Mutating a nanobody against a HEPN domain-containing protein

The target is a HEPN domain-containing protein: MKHEPESEARRWLLQAKHDLDDANFSSEGERFNLACFLSQQAAEKALKAYLMANKKEPWGHSVAELCEMASLKDSDFRNIKKRAATLDIYYIPTRYPNGLPGGIPSEAYLKEDAQRALSICNEVIDLVEKKIGIVKI

The starting binder is a nanobody, numbered sequentially along its chain: EVQLVESGGGLVQAGGSLRLSCVASGIDISDEPLAWYRQPPGNERDWVATILGTRTLYADSVKGRFTVSRDNAKNTLYLQMNSLEPEDTATYYCWDFVNVIWGQGTLVTVSS

Computed backbone of the complex, before any changes:
């Protein structure tokens, strides 16, 4: 039941949209490092939604790798890969050795970083929605 | 085939300087999102610096001491490390976010 591709794809896409909402909220609250991190998370989940809708089992946390997997089915994902891969700047895999969220790296990230991350994340989510086709959410 | 090859590591006394190089092949590094990471002995890899277009970002522990740059003609990413401290002792790795690859690393040892 919960393993049906379209049902799983819808669930991942809804989670991606929730993370995007949280990223926007964090940016409005000037929590720019959190906004950047959540933008990466949202794009990761959106790409997983696409892969599930196309009956592929997605792996990992890398937007770059997920985009590459998606591009095997649709070259429009290759066209956005270079931009989307930059979101992985905000994900550091070794930050969570026990599976819990770790601290976001320092306050190095600025408003401009968050605005860029949000824009790229929206681009990824919009492409995924277009390509999945259908689901009125 | 995309490869990243780091060099320039070595033994240096505290307060000294080194410049690390990461030569790329199989890609054009112009506008490529690239980073330096380091792995202190017995520890996890830590982020050091990122270059994205004209934007450079640094970990707090290296701000003001390290500078990342690139030379597009040589297809090479650099890390200039100044005012080195014993805590900077690590293997330094070059990372390409788009191709999801590491270099082999270059060892920097900073002695007291």
């Amino acid at each position: 039941m919960k393993h049906e591709p379209e049902s799983e794809a819808r669930r991942w896409l809804l989670q991606a949209k929730h993370d995007l909402d949280d990223a926007n909220f964090s940016s409005e609250g000037e929590r720019f490092n959190l906004a950047c991190f959540l933008s990466q998370q949202a794009a990761e989940k959106a790409l997983k939604a696409y892969l599930m809708a196309n009956k592929k089992e997605p792996w990992g946390h890398s937007v770059a790798e997920l985009c590459e997997m998606a591009s095997l089915k649709d070259s429009d994902f290759r066209n956005i890969k270079k931009r989307a891969a930059t979101l992985d700047i905000y994900y550091i895999p070794t930050r969570y050795p026990n599976g819990l969220p770790g601290g976001i790296p320092s306050e190095a990230y600025l408003k401009e970083d968050a605005q860029r991350a949000l824009s790229i994340c929206n681009e990824v989510i919009d492409l995924v929605e277009k390509k999945i086709g259908i689901v009125k959410i | 085939e995309v490869q990243l090859v780091e060099s320039g590591g070595g033994l240096v006394q505290a307060g000294g300087s080194l410049r690390l190089s990461c030569v790329a092949s199989g890609i054009d590094i112009s506008d490529e999102p690239l980073a330096w990471y380091r792995q202190p002995p017995g520890n996890e890899r830590d982020w050091v610096a990122t270059i994205l277009g004209t934007r450079t970002l640094y970990a707090d522990s290296v701000k003001g001491r390290f500078t990342v740059s690139r030379d597009n003609a040589k297809n090479t990413l650099y890390l200039q490390m100044n005012s080195l401290e014993p805590e900077d002792t690590a293997t330094y790795y070059c990372w390409d976010f788009v191709n999801v690859i590491w270099g082999q690393g270059t060892l920097v040892t900073v002695s007291s």

All structures and outcomes here are computed predictions, with no binding measured.

1. After S30Y+E32D, predicted binding improves. In the binder's CDR1 loop, S30 has no lasting partner, whereas Y30 forms a backbone hydrogen bond with target K82. The shorter D32 preserves the salt bridge that E32 makes to the same lysine. The added bond may explain the gain, though the trial does not separate the mutations. This variant becomes the reference, the design on which further mutations are made.

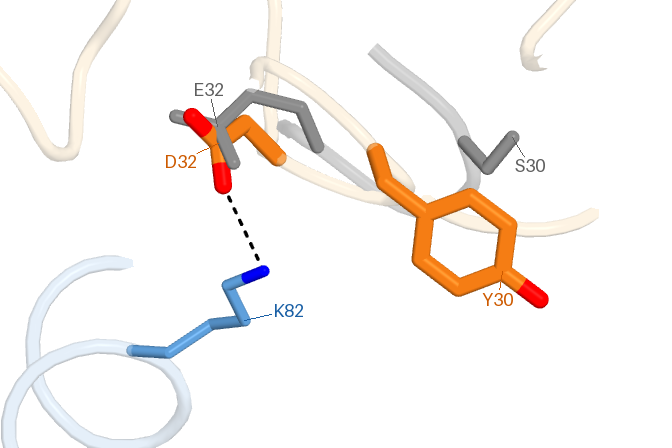
S30Y+E32D beside target K82, with old side chains gray, new ones orange and target residues blue. Throughout, dashed lines are the polar contacts of just the one model drawn; the description keeps to bonds found in a majority of the models.

2. Following L57S+F97D, the target is predicted to be bound far worse than by the reference. Binder L57 grazes target A108, and binder F97 rests against target D88 and I89; the variant cannot be placed reliably. Losing hydrophobic surface and bringing a carboxylate near D88 are both plausible causes. Neither mutation is kept.

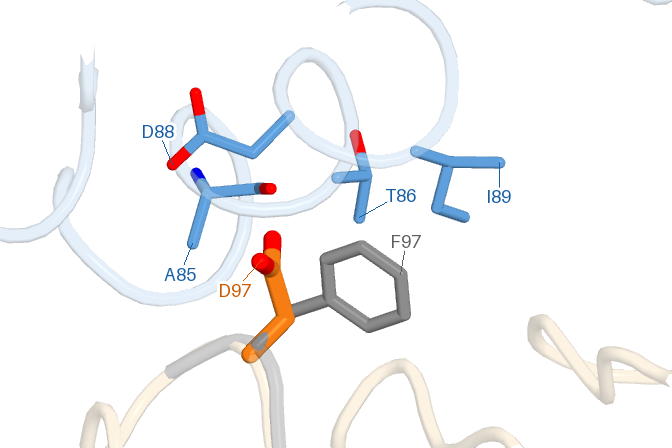
F97D laid onto the reference pose, with target A85, T86, D88 and I89.

3. Given L52F, the variant is expected to surpass the reference in binding. In CDR2, L52 contacts target I89, while F52 reaches both T86 and I89. The broader ring probably covers this patch more fully, outweighing a lost contact between binder R55 and target L110. F52 is carried forward.

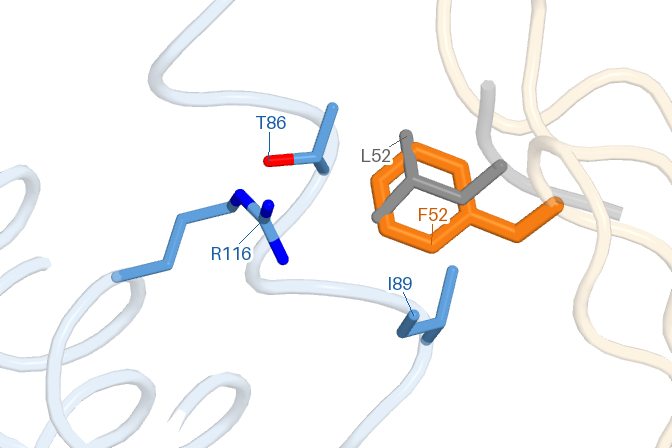
L52F with target T86, I89 and R116.

4. With Y58F in place, modelled binding stays about level. Y58 in CDR2 only brushes target P105, and F58 has no persistent contact, so the hydroxyl seems to matter little. Binder F52 gains a contact with target R116, to no evident benefit. The reference retains Y58.

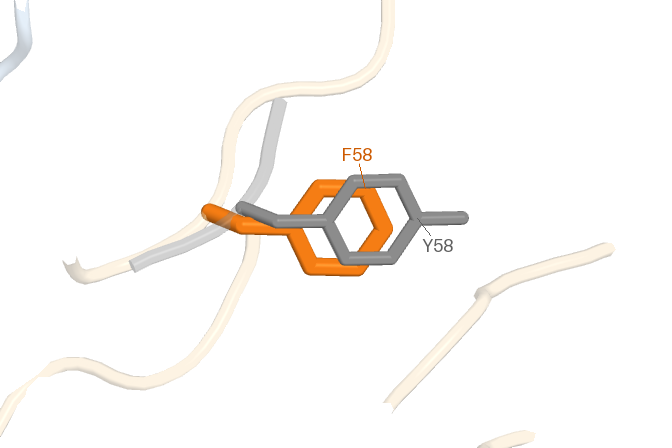
Y58F, with no target residue near enough to be drawn.

5. The P33R+L57I variant is predicted to bind far less tightly than the reference. Binder P33 lies against target T86 and I89, and binder L57 now meets target I104 and A108. No dependable arrangement emerges for the variant. A long, charged arginine may fit poorly in the proline's place, but either mutation could be responsible, and both are dropped.

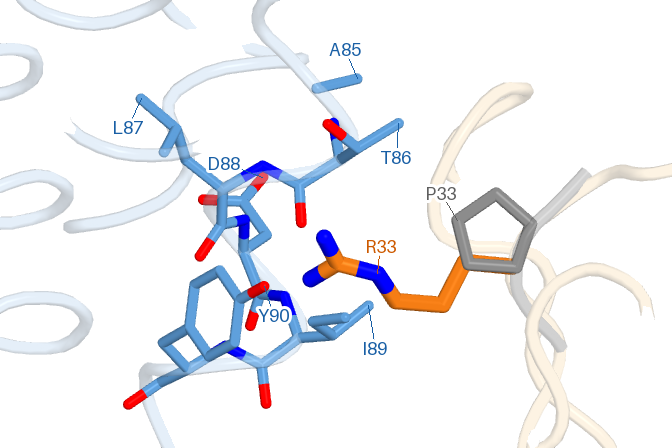
P33R laid onto the reference pose, with target A85, T86, L87, D88, I89 and Y90.

6. The P33V mutant looks like a large step backward in predicted binding. The CDR1 proline's contacts with target T86 and I89 give way to an uncertain placement of the whole binder. Since valine is also small and nonpolar, the ring's shape or its restraint on the backbone is probably what counts. P33 stays.

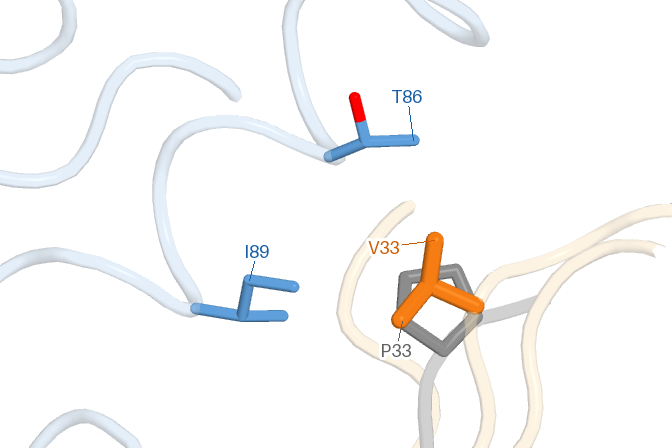
P33V with target T86 and I89.

7. After F97L, computed binding is greatly reduced. L97 in CDR3 still touches target D88 and I89, but the binder shifts. Its V98 gains contact with target A85, while its P33 loses target I89 and its framework W47 loses target I92. The aromatic ring may seat the binder so that these other contacts can form. F97 is retained.

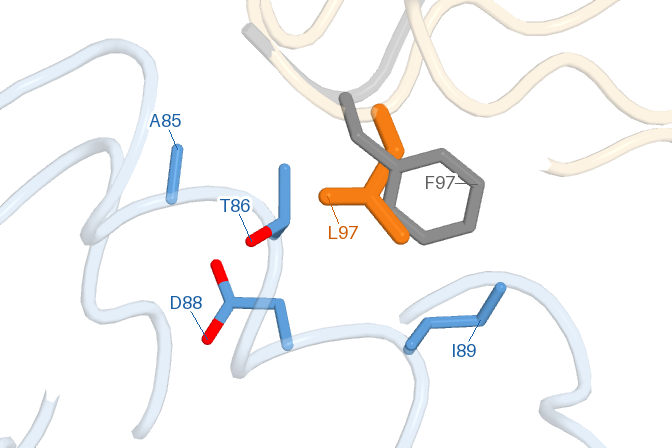
F97L with target A85, T86, D88 and I89.

8. Following R55Y, the target is expected to be bound much more weakly than by the reference. R55 in CDR2 donates a hydrogen bond to the backbone of target A108 and forms a salt bridge with target D113. Y55 instead leans on target I89 and Y109, which apparently cannot make up for those polar interactions. The mutation is discarded.

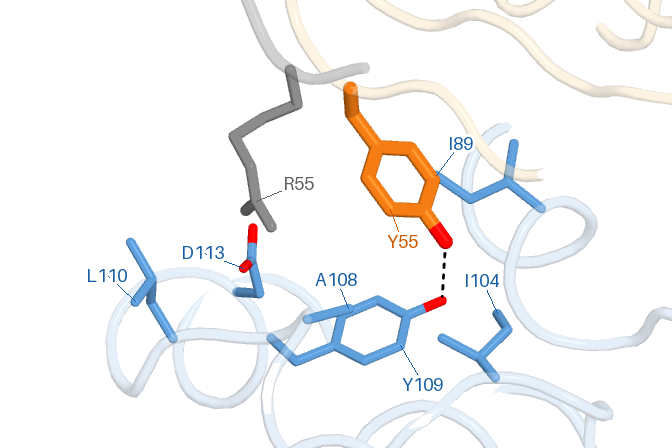
R55Y with target I89, I104, A108, Y109, L110 and D113.

9. Given F97G, the variant is expected to fall far short of the reference in binding. Glycine removes the side chain that covers target D88 and I89, and the binder's position becomes unclear. Lost packing is the likely cause, perhaps compounded by a more flexible CDR3. The reference stands.

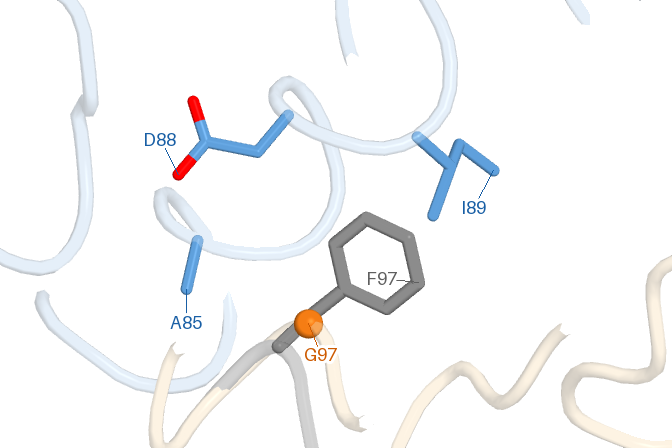
F97G with target A85, D88 and I89.

10. With V98I in place, predicted binding falls. Either CDR3 side chain only skims target A64, K81, K82 and A85. The variant even adds contacts, from binder F52 to target R116 and from binder R55 to target L110, so the contacts do not explain the decline. V98 remains.

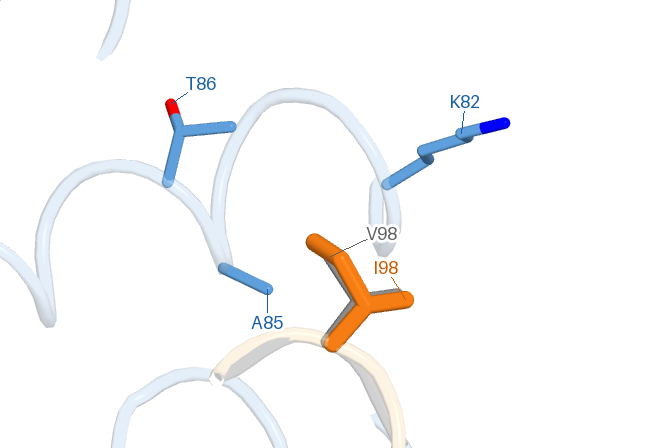
V98I with target K82, A85 and T86.

11. The V100T variant is modelled as binding more tightly than the reference. V100 in CDR3 contacts target A64 and E65, whereas T100 keeps only E65. The binder also moves, bringing its F52 against target R116. Threonine resembles valine in shape, but its hydroxyl may be a better neighbour for a glutamate. T100 enters the reference.

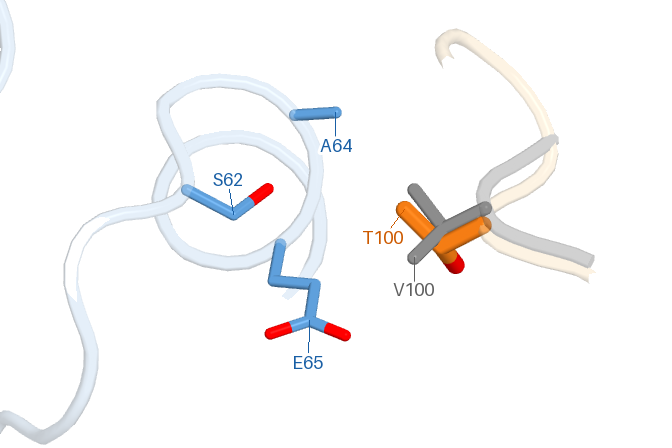
V100T with target S62, A64 and E65.

12. The D32E mutant looks like a wash in predicted binding. Although the binder shifts, the restored glutamate maintains the salt bridge to target K82, suggesting that either acid's length will do. This hints that S30Y drives the gain in trial 1, although the background now differs. D32 is kept.

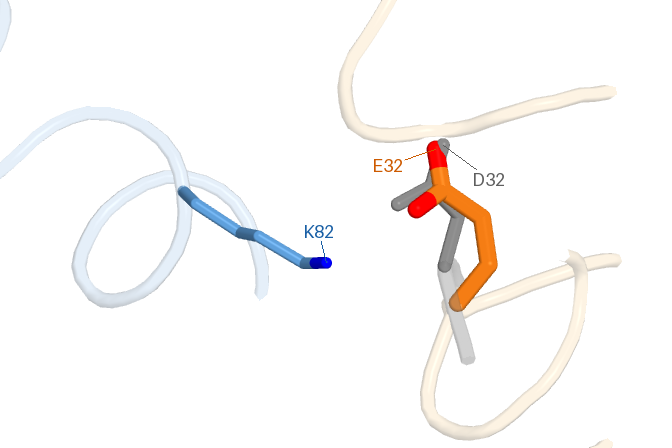
D32E with target K82.

13. After F52G+F97I, predicted binding is sharply reduced. In the reference, binder F52 spans target T86, I89 and R116, and binder F97 covers target D88 and I89. Without the two rings, no trustworthy complex is obtained. Uncovering I89 is a reasonable explanation, but each mutation's share is unknown. Both are rejected.

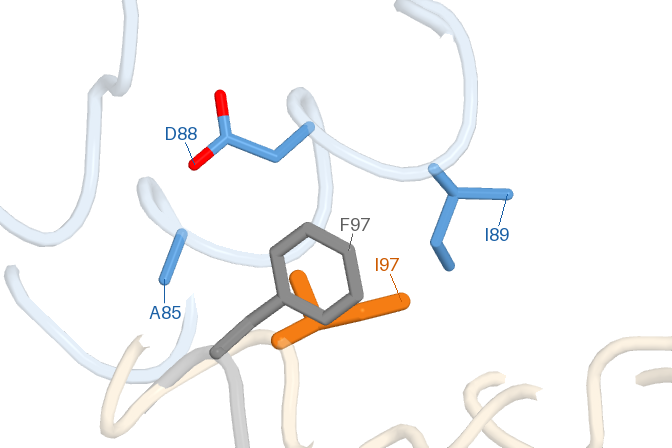
F97I with target A85, D88 and I89.

14. Following T50I+L57F, the target is predicted to be bound better than by the reference. In CDR2, position 50 moves from target I89 to I104, and position 57 trades target Y109 for I104 and A108. As the binder resettles, its W47 gains target G103 and I104, and its R55 regains target L110. A hydrophobic cluster around I104 plausibly accounts for the improvement. Both mutations are carried forward.

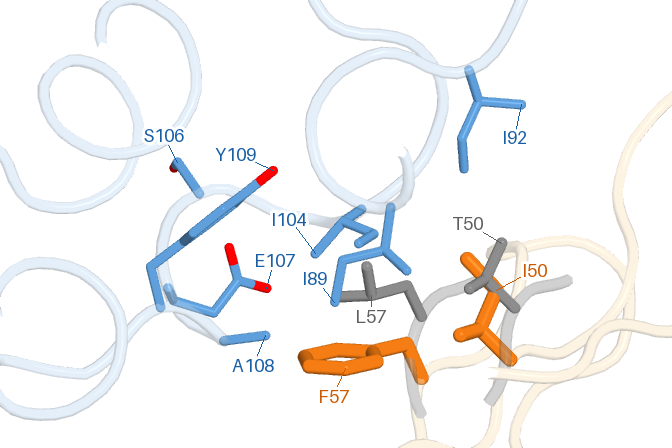
T50I+L57F with target I89, I92, I104, S106, E107, A108 and Y109.

15. The F57L variant is computed to bind far less tightly than the reference. Binder L57 still touches target I104 but misses A108, and binder I50 loses its own contact with I104. The ring thus appears to hold the cluster together, and I50 without it seems insufficient. F57 stays.

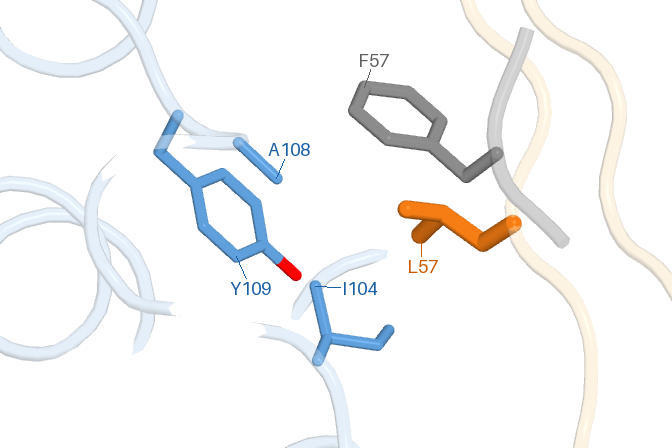
F57L with target I104, A108 and Y109.

16. The R55I mutant looks like a step backward in modelled binding. Isoleucine gives up the hydrogen bond to target A108, the contact with L110 and the salt bridge with D113, and merely grazes target Y90 and D113. The binder shifts: its F57 gains target Y109, but its W47 leaves target G103 and I104, and its I50 also leaves I104. The arginine probably helps orient the neighbouring cluster, and it is retained.

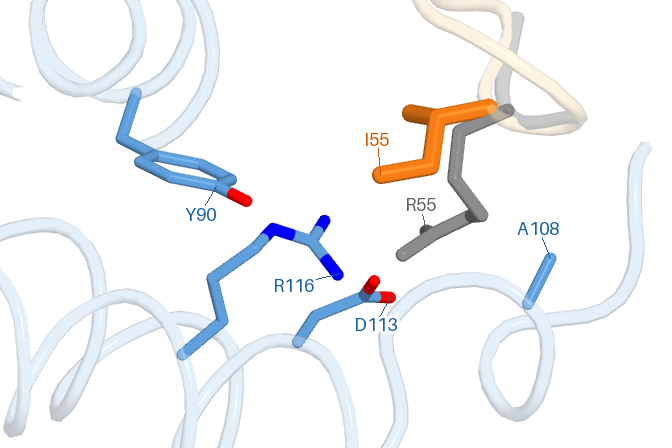
R55I, with the old binder laid onto the new pose, beside target Y90, A108, D113 and R116.

The best design comes from trial 14. It carries S30Y+E32D+T50I+L52F+L57F+V100T and is predicted to bind far better than the starting nanobody, with a confidently modelled interface.

Its sequence is: EVQLVESGGGLVQAGGSLRLSCVASGIDIYDDPLAWYRQPPGNERDWVAIIFGTRTFYADSVKGRFTVSRDNAKNTLYLQMNSLEPEDTATYYCWDFVNTIWGQGTLVTVSS

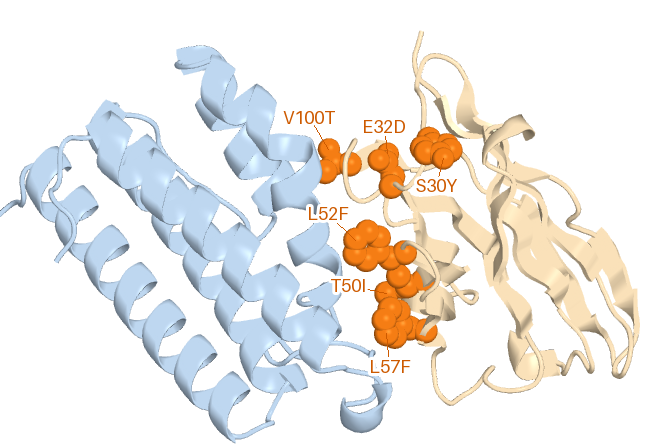
The whole final complex, with the target pale blue, the binder pale orange and side chains that differ from the start as orange spheres.

The predictions favor a binder that covers two hydrophobic patches, largely with rings. Around target T86 and I89, these are binder P33, F52 and F97. Around target I104, they are binder W47 and F57, accompanied by I50, which has no demonstrated benefit alone.

Beside these patches, the predictions favor complementary polar groups: binder R55 for target D113 and the A108 backbone, and a small polar T100 beside target E65. Either acid serves at binder position 32, opposite target K82. Binder Y30 may help, though its hydrogen bond is not among the final contacts, and binder position 58 accepts tyrosine or phenylalanine.

The predictions disfavor replacing the binder's P33, exchanging its R55 for an aromatic or aliphatic residue, enlarging its V98 to isoleucine, or shrinking its phenylalanines at 52, 57 and 97. At those three positions even leucine gives weaker predicted binding, which suggests that this target calls for size and shape as well as hydrophobicity.